# Binding-loop variants of a nanobody against a putative quinol monooxygenase from Microbacteriaceae

Target, a putative quinol monooxygenase from Microbacteriaceae: MPTEIITLTVQPGRRAEFLQKVAETGPAYLAQPGVQSARFFTQIDDDDSVLGVIDWASKADLEAAVASPAGQSFLGAIGPLLAGAPAMRLGEAVPA

Starting nanobody, the first working design: DVQLVESGGGLVQPGGSLRLSCAYSGSITNFDIVDWYRQAPGKERELVAGIKRDKITGADSTNYADSVKGRFTISRDSAKNTVYLQMNSLKPEDTAVYYCNAIYYDEDVFLNYWGQGTQVTVSS

A model of the two together, with the target as the first chain:
């Protein structure tokens, strides 16, 4: 089960607004098939960064959700608040 | 560590009633939004009912899909860390897997968790 790790650089001074926008517009995207959890955090010691962690049932589900109307609508809603392209990595969970 | 567990699903005749429970436990117990979704075979997951806490007043507000208004009631028991969906006057069209979704957010975090789902079958 892949974990998506995201770093988002937000326009200066707009990080709280960004998280509010995620709360307002993200639920439809995060209801797409295969989402198991999604967590976004303000980064400590970087006032312009948000960290995201999304657990997916499969990589195919992630790809379909991003391509979906809900996914595109979400990305379009948060895009104006970003200062640059999101950095995203996928990993598999390793048992401790 | 957060866990959502749905229960109360089953087989019921048309016109019958069921009450679903979404019990949550772990490091977060004061969720701002708890929603019930459902997914019928071959269909997309759809919002059925939601309960939202006002961040300022603490008061709950509810919303419902048009297809269930007047038949379904969502409620929260904060002392039990549980949200209920009372489903009355059930129809074959209500047959689906029902999922609980819980959201906590503030100025620093947004957290969204899903349960595993519970099957509701309304046979005609």
């Amino acid at each position: 089960m892949p974990t998506e790790i995201i770093t988002l650089t937000v326009q200066p001074g707009r990080r709280a607004e960004f998280l509010q926008k995620v709360a307002e517009t993200g639920p439809a995207y995060l209801a797409q098939p295969g989402v198991q959890s999604a967590r976004f955090f303000t980064q400590i010691d970087d006032d312009d960064s948000v960290l995201g962690v999304i657990d997916w049932a499969s990589k195919a589900d992630l790809e379909a959700a991003v391509a979906s109307p809900a996914g595109q609508s979400f990305l379009g809603a948060i895009g104006p608040l970003l200062a640059g392209a999101p950095a995203m990595r996928l990993g598999e969970a390793v048992p401790a | 560590d957060v866990q959502l567990v749905e229960s109360g699903g089953g087989l019921v005749q048309p016109g019958g009633s069921l009450r679903l429970s979404c019990a949550y436990s772990g490091s977060i117990t004061n969720f701002d939004i708890v929603d019930w979704y459902r997914q019928a075979p071959g269909k997309e997951r759809e919002l059925v009912a939601g309960i939202k806490r006002d961040k300022i007043t603490g008061a709950d507000s509810t919303n419902y899909a048009d297809s269930v208004k007047g038949r379904f009631t969502i409620s929260r028991d904060s002392a039990k860390n549980t949200v209920y969906l009372q489903m009355n006057s059930l129809k074959p069209e209500d047959t689906a897997v029902y999922y609980c979704n819980a959201i906590y957010y503030d100025e620093d975090v947004f957290l969204n968790y899903w349960g595993q789902g519970t099957q509701v079958t309304v046979s005609s």

In this document, structures and binding effects alike are inferred by computation, not observed in experiments. Residue numbers simply count along each chain as shown.

## Glutamate 107 to tryptophan

This mutation lies in CDR3, the nanobody's third binding loop. In the working design, Glu107 makes only slight contact with the target's Leu19, in a helix, and Thr42, in a strand.

The variant is predicted to be strongly damaging, so glutamate stays. The model finds no dependable placement for the altered interface, and no new contacts can be read from it. A likely reason is size: tryptophan is much bulkier than glutamate and also removes its negative charge, which may disturb the loop.

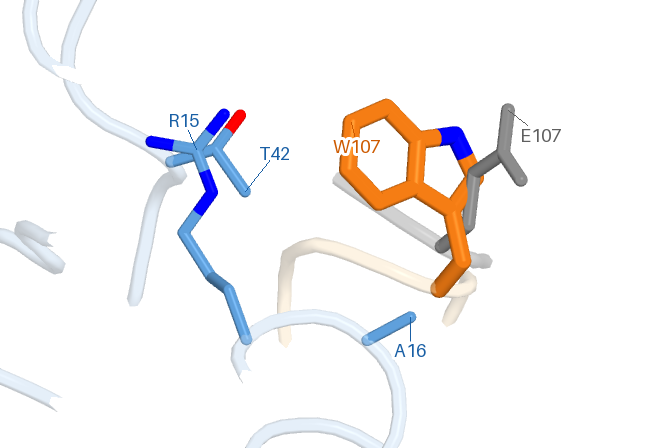
Glutamate 107 to tryptophan, laid onto the earlier design's pose, with the old side chain in gray, the new one in orange and target residues Arg15, Ala16 and Thr42 in blue. The close-ups each come from a single predicted structure, whose polar contacts are dashed; the text counts only contacts that most of the models share.

## Tyrosine 105 to phenylalanine, phenylalanine 110 to leucine, tyrosine 113 to arginine

Three CDR3 residues change together. Tyr105 grazes the target's Ala23. Phe110 lies against a nonpolar patch of Val22, Ala23, Leu30 and Phe40, and its backbone hydrogen-bonds with the backbone of Phe40. Tyr113 rests on the target's Ser37 and Arg39.

This variant is expected to be a far weaker binder than the working design, which is kept. Again the model gives no reliable interface. Losing the aromatic ring of Phe110 from a nonpolar patch may contribute, but the three mutations cannot be separated here.

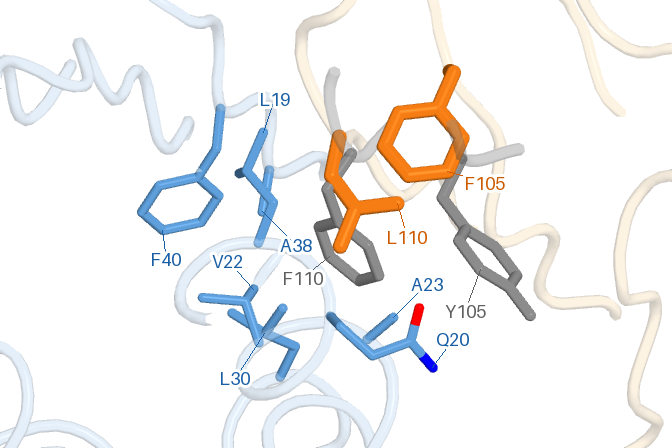
Phenylalanine 110 to leucine and tyrosine 105 to phenylalanine, laid onto the earlier design's pose, near target residues Leu19, Gln20, Val22, Ala23, Leu30, Ala38 and Phe40.

## Tyrosine 105 to phenylalanine, tyrosine 113 to histidine

Here Phe110 is left alone. Tyr105, with its light touch on the target's Ala23, loses its hydroxyl group, and Tyr113, which covers Ser37 and Arg39, becomes a smaller, more polar ring.

The pair is predicted to destabilize the complex severely, and neither mutation is carried forward. No trustworthy contacts emerge for the new residues. The smaller surface at position 113 is one possible cause, but the contacts do not show which change matters more.

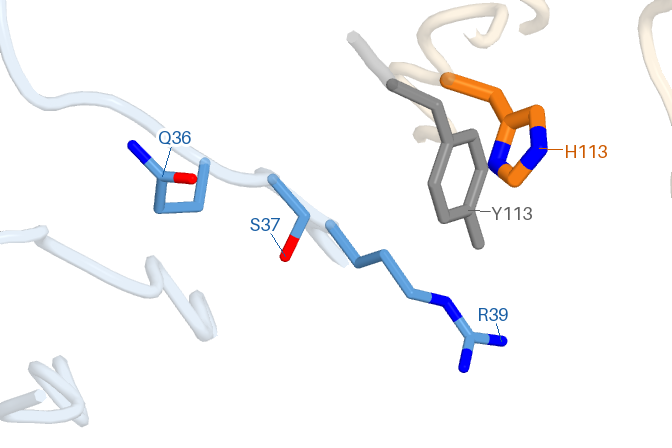
Tyrosine 113 to histidine, near target residues Gln36, Ser37 and Arg39.

## Isoleucine 33 to threonine, tyrosine 105 to histidine, asparagine 112 to methionine

Ile33, in CDR1, has no steady contact with the target. Tyr105 only grazes Ala23. Asn112, in CDR3, lies against the target's Leu30 and Ala38 and shares a backbone-to-backbone hydrogen bond with Ala38.

Together the three mutations are predicted to be advantageous, and all are carried into the working design. His105 now rests firmly on Ala23. Met112 keeps its contact with Leu30 and its backbone bond to Ala38, while Thr33 still touches nothing steadily. A nonpolar methionine suits the leucine better than a polar asparagine, which may explain part of the gain, though no single mutation can be credited.

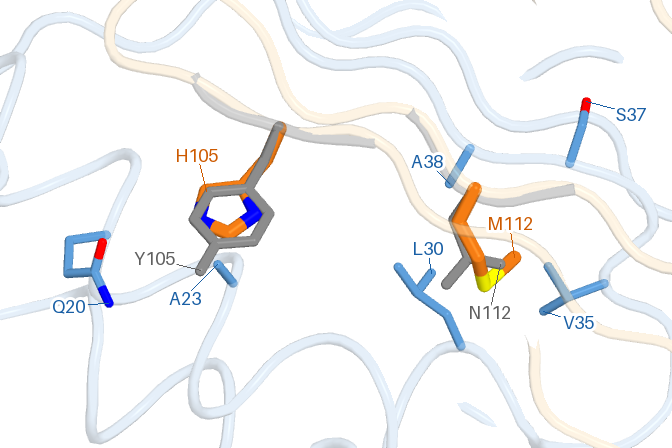
Asparagine 112 to methionine and tyrosine 105 to histidine, near target residues Gln20, Ala23, Leu30, Val35, Ser37 and Ala38.

## Phenylalanine 110 to leucine

This mutation is now tested alone. In the updated working design, Phe110 reaches the target's Val22, Ala23, Pro27, Leu30 and Phe40, and keeps its backbone hydrogen bond with Phe40.

Leucine is predicted to be strongly damaging, and phenylalanine is retained. The interface is no longer modelled reliably. Because leucine is also nonpolar, the likely loss is the broad aromatic ring, not hydrophobic character as such.

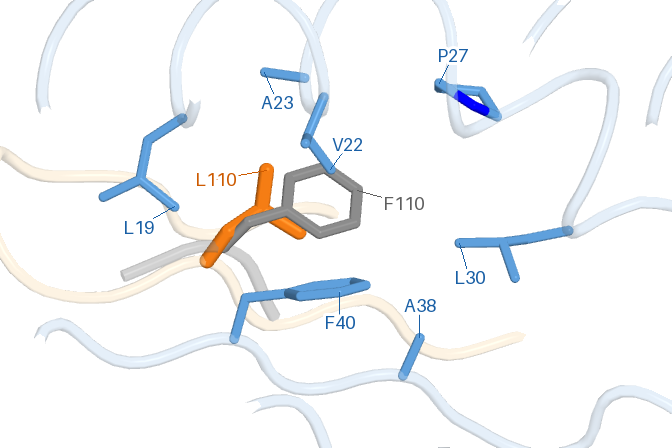
Phenylalanine 110 to leucine, near target residues Leu19, Val22, Ala23, Pro27, Leu30, Ala38 and Phe40.

## Aspartate 108 to tyrosine, methionine 112 to alanine

Asp108 meets the target's strand at Thr42 through backbone hydrogen bonds and one more from its side chain. Met112 covers Leu30 and bonds to Ala38 through its backbone.

The variant is predicted to bind more weakly, and the working design is unchanged. Tyr108 keeps the backbone bonds to Thr42 but not the side-chain bond. Ala112 keeps its backbone bond to Ala38 but no longer reaches Leu30. Alanine's small side chain plausibly leaves that leucine less covered, although the effect of Tyr108 is not isolated.

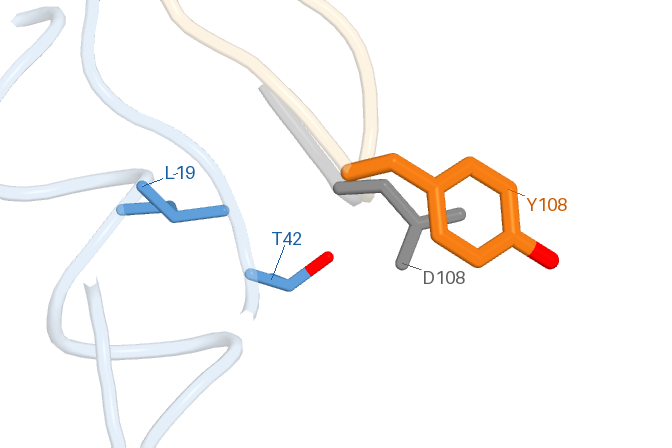
Aspartate 108 to tyrosine, near target residues Leu19 and Thr42.

## Aspartate 106 to glutamate

Asp106, in CDR3, makes only marginal contact with the target's Leu19. Glutamate carries the same charge on a slightly longer side chain.

Despite its modest chemistry, this mutation is predicted to bring a large loss, and aspartate remains. Glu106 has no steady contact with the target, and the side-chain hydrogen bond from neighbouring Asp108 to Thr42 disappears. The added length may disturb the loop, but these small contact changes do not account for so large an effect.

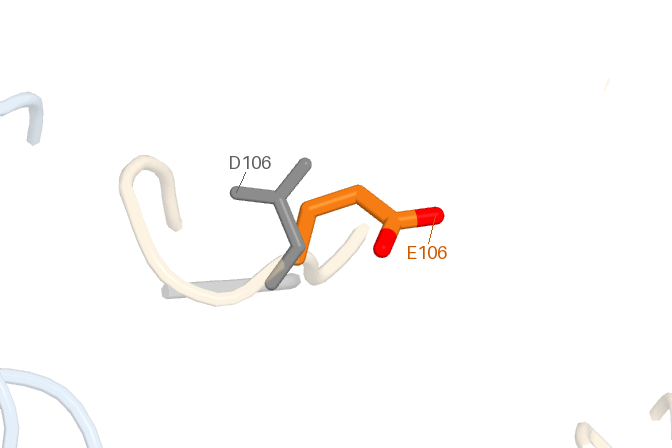
Aspartate 106 to glutamate, with no target residue close enough to be drawn.

## Phenylalanine 110 to leucine, tyrosine 113 to asparagine

The leucine mutation returns with a partner. Phe110 still fills the patch formed by Val22, Ala23, Pro27, Leu30 and Phe40, while Tyr113 lies over the target's Ser37 and Arg39.

The double variant is expected to be a much weaker binder than the working design, and both mutations are dropped. No firm contacts can be assigned to Leu110 or Asn113. The leucine mutation alone is already predicted to be strongly damaging in this same background, so the result fits the need for an aromatic ring at 110. What asparagine adds is unclear.

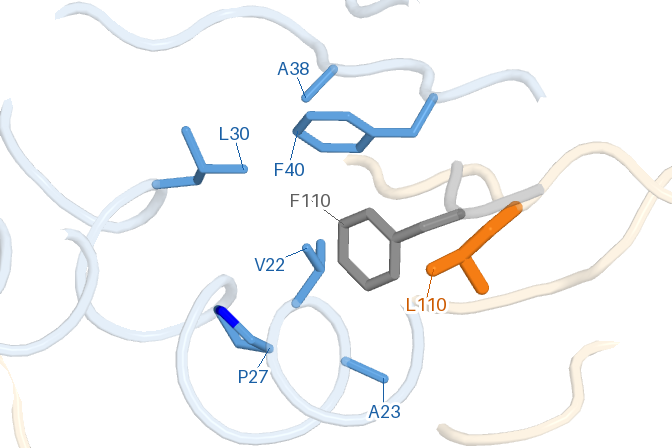
Phenylalanine 110 to leucine, near target residues Val22, Ala23, Pro27, Leu30, Ala38 and Phe40.

## Aspartate 108 to arginine, leucine 111 to phenylalanine

Asp108 holds the target's Thr42 through its backbone and its side chain. Leu111, also in CDR3, lies against Arg39 and Phe41 on the target's strand.

This pair is predicted to stabilize the complex, and both mutations join the working design. Arg108 keeps the backbone hydrogen bonds to Thr42 and gives up the side-chain one. Phe111 touches the same two residues as leucine did. Its larger aromatic surface may cover them better, but the pair was tested together, so the source of the gain stays open.

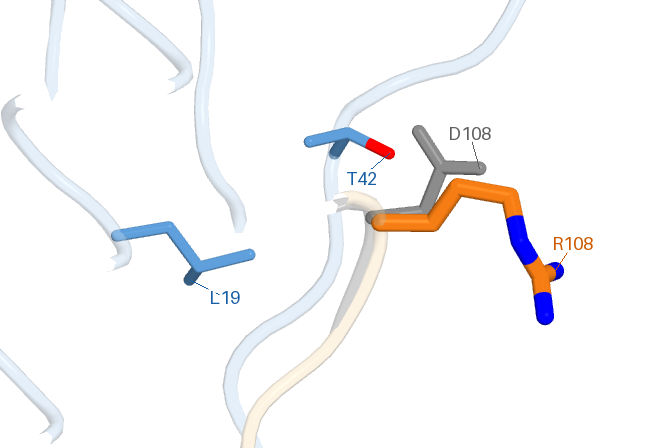
Aspartate 108 to arginine, near target residues Leu19 and Thr42.

## Arginine 108 to aspartate, phenylalanine 111 to leucine, methionine 112 to serine

Two of these mutations restore the starting residues, and the third is new. Arg108 bonds to Thr42 through its backbone, Phe111 covers Arg39 and Phe41, and Met112 now touches both Pro27 and Leu30 besides its backbone bond to Ala38.

The triple variant is predicted to be strongly damaging, and none of it is kept. Asp108 regains a side-chain hydrogen bond to Thr42, and the nanobody's framework residue Tyr37 gains contact with Ala31. Against that, Leu111 loses Phe41, and Ser112 keeps only its backbone bond. The shrinking of nonpolar contact at 111 and 112 is a plausible cause, with the shares unknown.

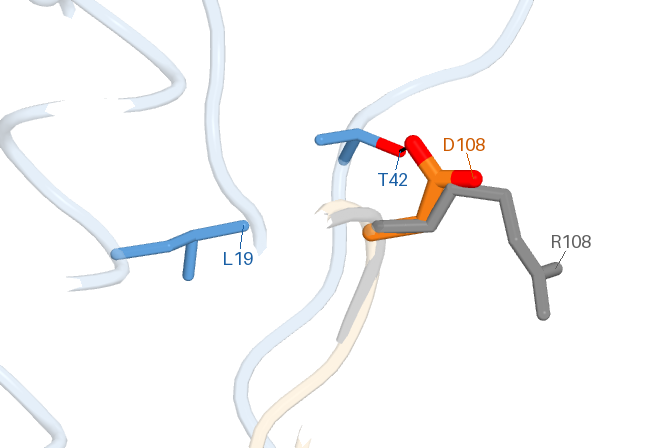
Arginine 108 to aspartate, near target residues Leu19 and Thr42.

## Tyrosine 113 to histidine

This mutation, seen earlier beside another, now stands alone. Tyr113 lies near the end of CDR3, against the target's Ser37 and Arg39.

Histidine is predicted to bind less tightly than tyrosine, which therefore stays. His113 still meets Ser37 but not Arg39, and nearby Phe111 loses Phe41. A new backbone hydrogen bond from Trp114 to Gln36 does not make up for this in the prediction. Histidine's smaller side chain probably covers less of the strand.

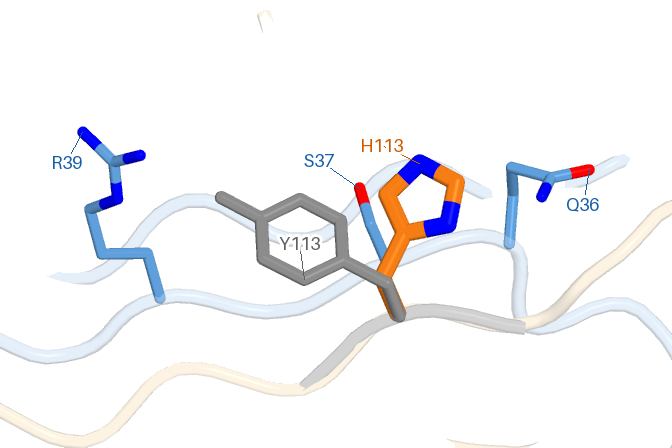
Tyrosine 113 to histidine, near target residues Gln36, Ser37 and Arg39.

## Valine 109 to methionine, phenylalanine 110 to histidine, phenylalanine 111 to methionine

Three neighbours in CDR3 change at once. Val109 rests on the target's Phe41. Phe110 fills the patch of Val22, Ala23, Pro27, Leu30 and Phe40. Phe111 covers Arg39 and Phe41.

A severe loss is predicted, and the working design keeps all three original residues. The new side chains have no dependable modelled position. Histidine is aromatic but more polar than phenylalanine, a poor match for the nonpolar patch, and this may be part of the problem. The contributions of the two methionines cannot be told apart.

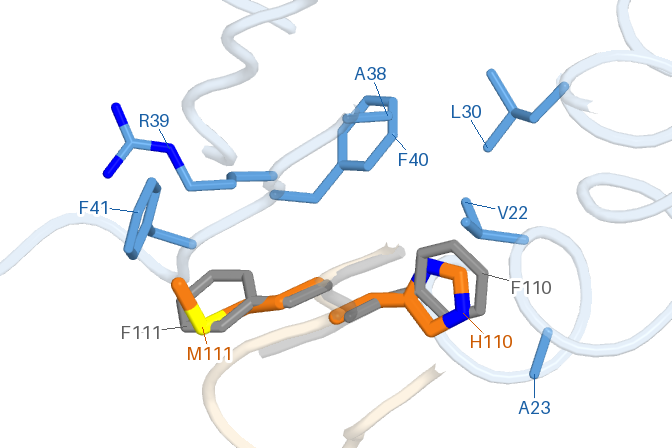
Phenylalanine 110 to histidine and phenylalanine 111 to methionine, near target residues Val22, Ala23, Leu30, Ala38, Arg39, Phe40 and Phe41.

## Tyrosine 113 to arginine

Tyr113, resting on Ser37 and Arg39 of the target, is replaced by a long, positively charged residue.

The mutation is predicted to be tolerated, with essentially no change in binding; the working design keeps tyrosine. Arg113 stays on Ser37 but leaves Arg39, as might be expected of two like charges. Phe111 again loses Phe41, and Met112 exchanges Pro27 for Ser37. Since histidine also loses Arg39 and Phe41 and fares worse, those contacts alone do not decide the outcome. Arginine's greater length may help to compensate.

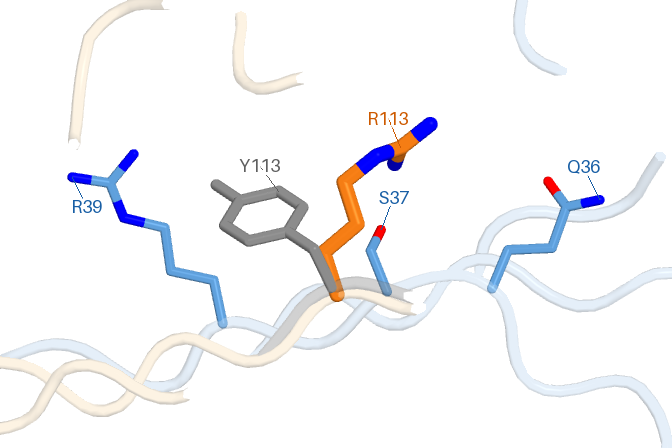
Tyrosine 113 to arginine, near target residues Gln36, Ser37 and Arg39.

## Phenylalanine 110 to valine

Position 110 is tested with a smaller nonpolar residue. Phe110 spans Val22, Ala23, Pro27, Leu30 and Phe40, with its backbone bonded to Phe40.

Valine is predicted to be damaging, and phenylalanine remains. Val110 keeps the backbone bond but touches only Leu19 and Ala23 with its side chain. Elsewhere, the nanobody's Arg45 gains contact with Ala31 and a hydrogen bond to its backbone, and His105 reaches Gln20. These additions do not offset the loss, probably because valine is too small to cover the patch. Why the larger leucine fares even worse is not explained by the contacts.

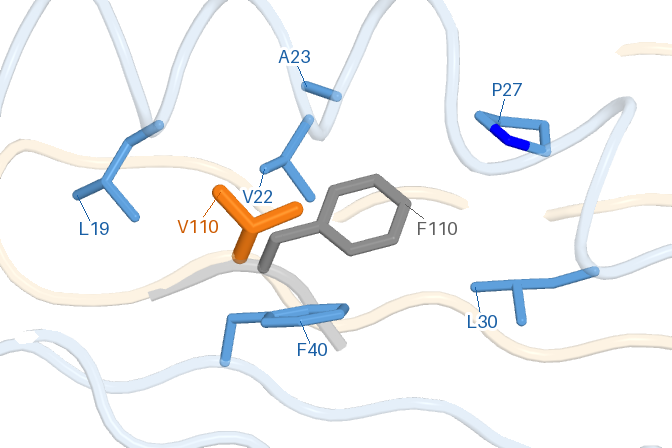
Phenylalanine 110 to valine, near target residues Leu19, Val22, Ala23, Pro27, Leu30 and Phe40.

## Phenylalanine 110 to serine

The same phenylalanine, with the same nonpolar surroundings on the target, is now exchanged for a small polar residue.

Serine is expected to make a far weaker binder, and the mutation is not adopted. The model no longer places the interface dependably. Serine lacks both the size and the nonpolar surface of phenylalanine, a reasonable explanation for the large predicted loss.

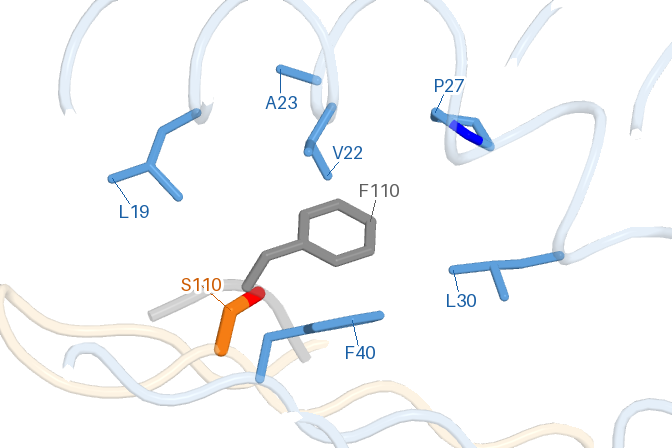
Phenylalanine 110 to serine, near target residues Leu19, Val22, Ala23, Pro27, Leu30 and Phe40.

## Methionine 112 to leucine

Met112 touches the target's Pro27 and Leu30, and its backbone bonds with that of Ala38. Leucine is another nonpolar residue of similar bulk.

This single mutation is predicted to be advantageous, and Leu112 enters the working design. It keeps Leu30 and the backbone bond but loses Pro27. The contacts therefore do not explain the gain; they show only that a nonpolar side chain continues to suit Leu30.

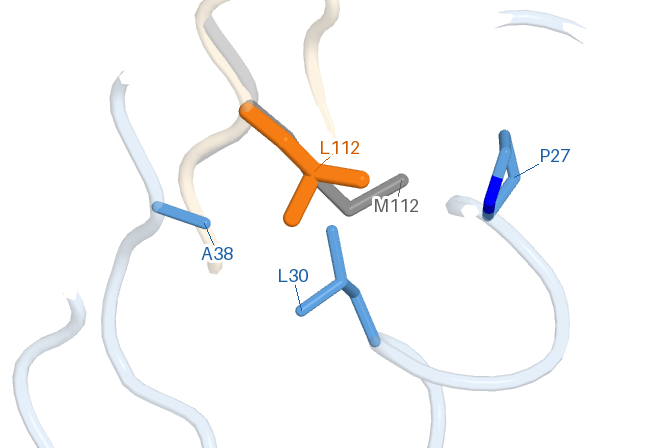
Methionine 112 to leucine, near target residues Pro27, Leu30 and Ala38.

## Phenylalanine 110 to tyrosine, phenylalanine 111 to tryptophan, tyrosine 113 to arginine

In the new working design, Phe110 meets Val22, Ala23, Pro27 and Phe40, Phe111 covers Arg39 and Phe41, and Tyr113 rests on Ser37 and Arg39. All three change together.

The variant is predicted to destabilize the complex strongly, and the working design stands. None of the new side chains is placed reliably. Arginine at 113 was predicted to be neutral by itself in the previous background, so suspicion falls on the other two. Tyrosine brings a polar hydroxyl group to a nonpolar patch and tryptophan adds bulk, but neither effect is isolated.

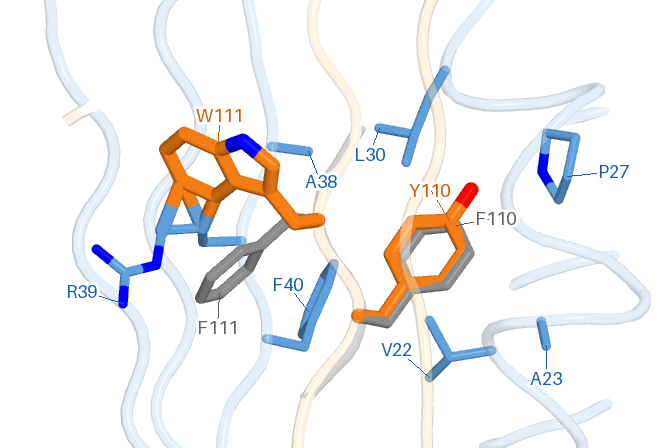
Phenylalanine 110 to tyrosine and phenylalanine 111 to tryptophan, near target residues Val22, Ala23, Pro27, Leu30, Ala38, Arg39 and Phe40.

## Aspartate 106 to glutamate, arginine 108 to serine, tyrosine 113 to arginine

Asp106 barely meets Leu19, Arg108 bonds to Thr42 through its backbone, and Tyr113 lies over Ser37 and Arg39.

A large loss in binding is predicted, and all three mutations are set aside. No new contacts can be trusted. Glutamate at 106 was strongly damaging on its own in an earlier background and may well dominate here, but the part played by serine is unknown.

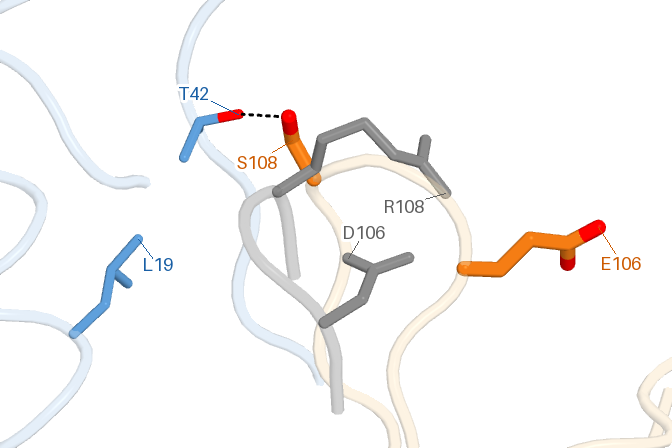
Arginine 108 to serine and aspartate 106 to glutamate, near target residues Leu19 and Thr42.

## Tyrosine 113 to glutamate

Tyr113 still covers the target's Ser37 and Arg39. The mutation replaces its aromatic ring with a shorter, negatively charged side chain.

Glutamate is predicted to be strongly damaging, and tyrosine is kept. Opposite charges might suggest attraction to Arg39, yet Glu113 does not reach it and only skims Gln36 and Ser37. Phe111 loses Phe41, while Phe110 gains Leu30. The smaller contact surface of glutamate is the likeliest reason.

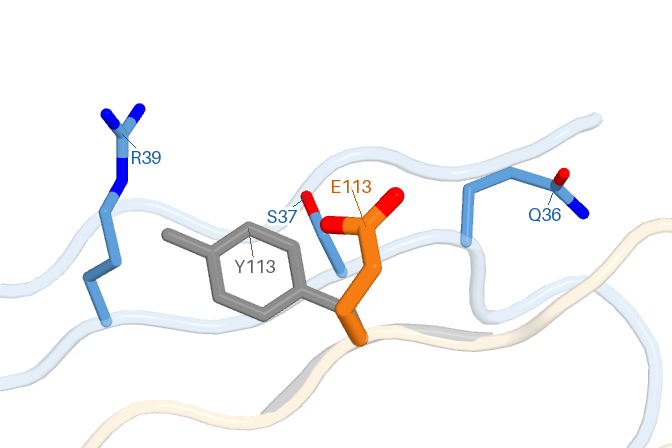
Tyrosine 113 to glutamate, near target residues Gln36, Ser37 and Arg39.

## The final design

The best design overall is the working design that contains Leu112. It differs from the start by Thr33, His105, Arg108, Phe111 and Leu112, and it is predicted to bind much more tightly than the starting nanobody.

Final nanobody: DVQLVESGGGLVQPGGSLRLSCAYSGSITNFDTVDWYRQAPGKERELVAGIKRDKITGADSTNYADSVKGRFTISRDSAKNTVYLQMNSLKPEDTAVYYCNAIYHDERVFFLYWGQGTQVTVSS

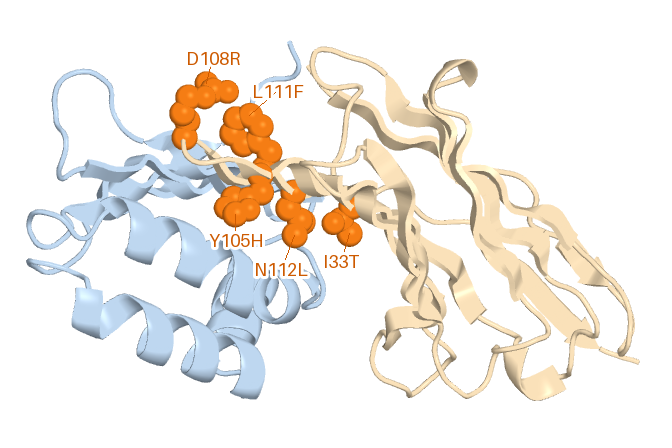
The whole final complex, with the target in pale blue, the nanobody in pale orange and the side chains that differ from the start as orange spheres.

## What this target wants from a binder

The predictions favor a CDR3 that runs along the target's strand and covers the nonpolar helix surface beside it. Backbone hydrogen bonds from 108, 110, 112 and 114 to Thr42, Phe40, Ala38 and Gln36 form the common framework. They persist in several weaker variants, so they appear not to be enough by themselves.

Position 110 is the clearest requirement. It wants phenylalanine, against Val22, Ala23, Pro27 and Phe40. Leucine, valine and serine are each predicted to be damaging alone, and histidine and tyrosine appear only in losing combinations.

Position 112 favors a nonpolar side chain large enough to cover Leu30. Leucine is predicted to improve on methionine, while alanine and serine occur in weaker variants with other changes. Position 111 seems to suit phenylalanine, against Arg39 and Phe41, and 108 accepts arginine, whose side chain needs no hydrogen bond to Thr42. Those two arrived together, so their separate value is uncertain.

Position 113 favors a large side chain over Ser37 and Arg39. Tyrosine and arginine are predicted to be about equal, histidine weaker and glutamate much weaker. Aspartate 106 is best left alone, even though its contacts do not say why. His105 fits beside Ala23, but its benefit was never isolated.

Ile103, Val109 and Trp114 complete the modelled interface. Ile103 and Trp114 were never varied, and Val109 changed only alongside others, so their importance is inferred from contacts alone. The predictions advise against small or polar residues at 110 and 112, and against an acidic one at 113. Whether any of these designs binds in reality remains unknown.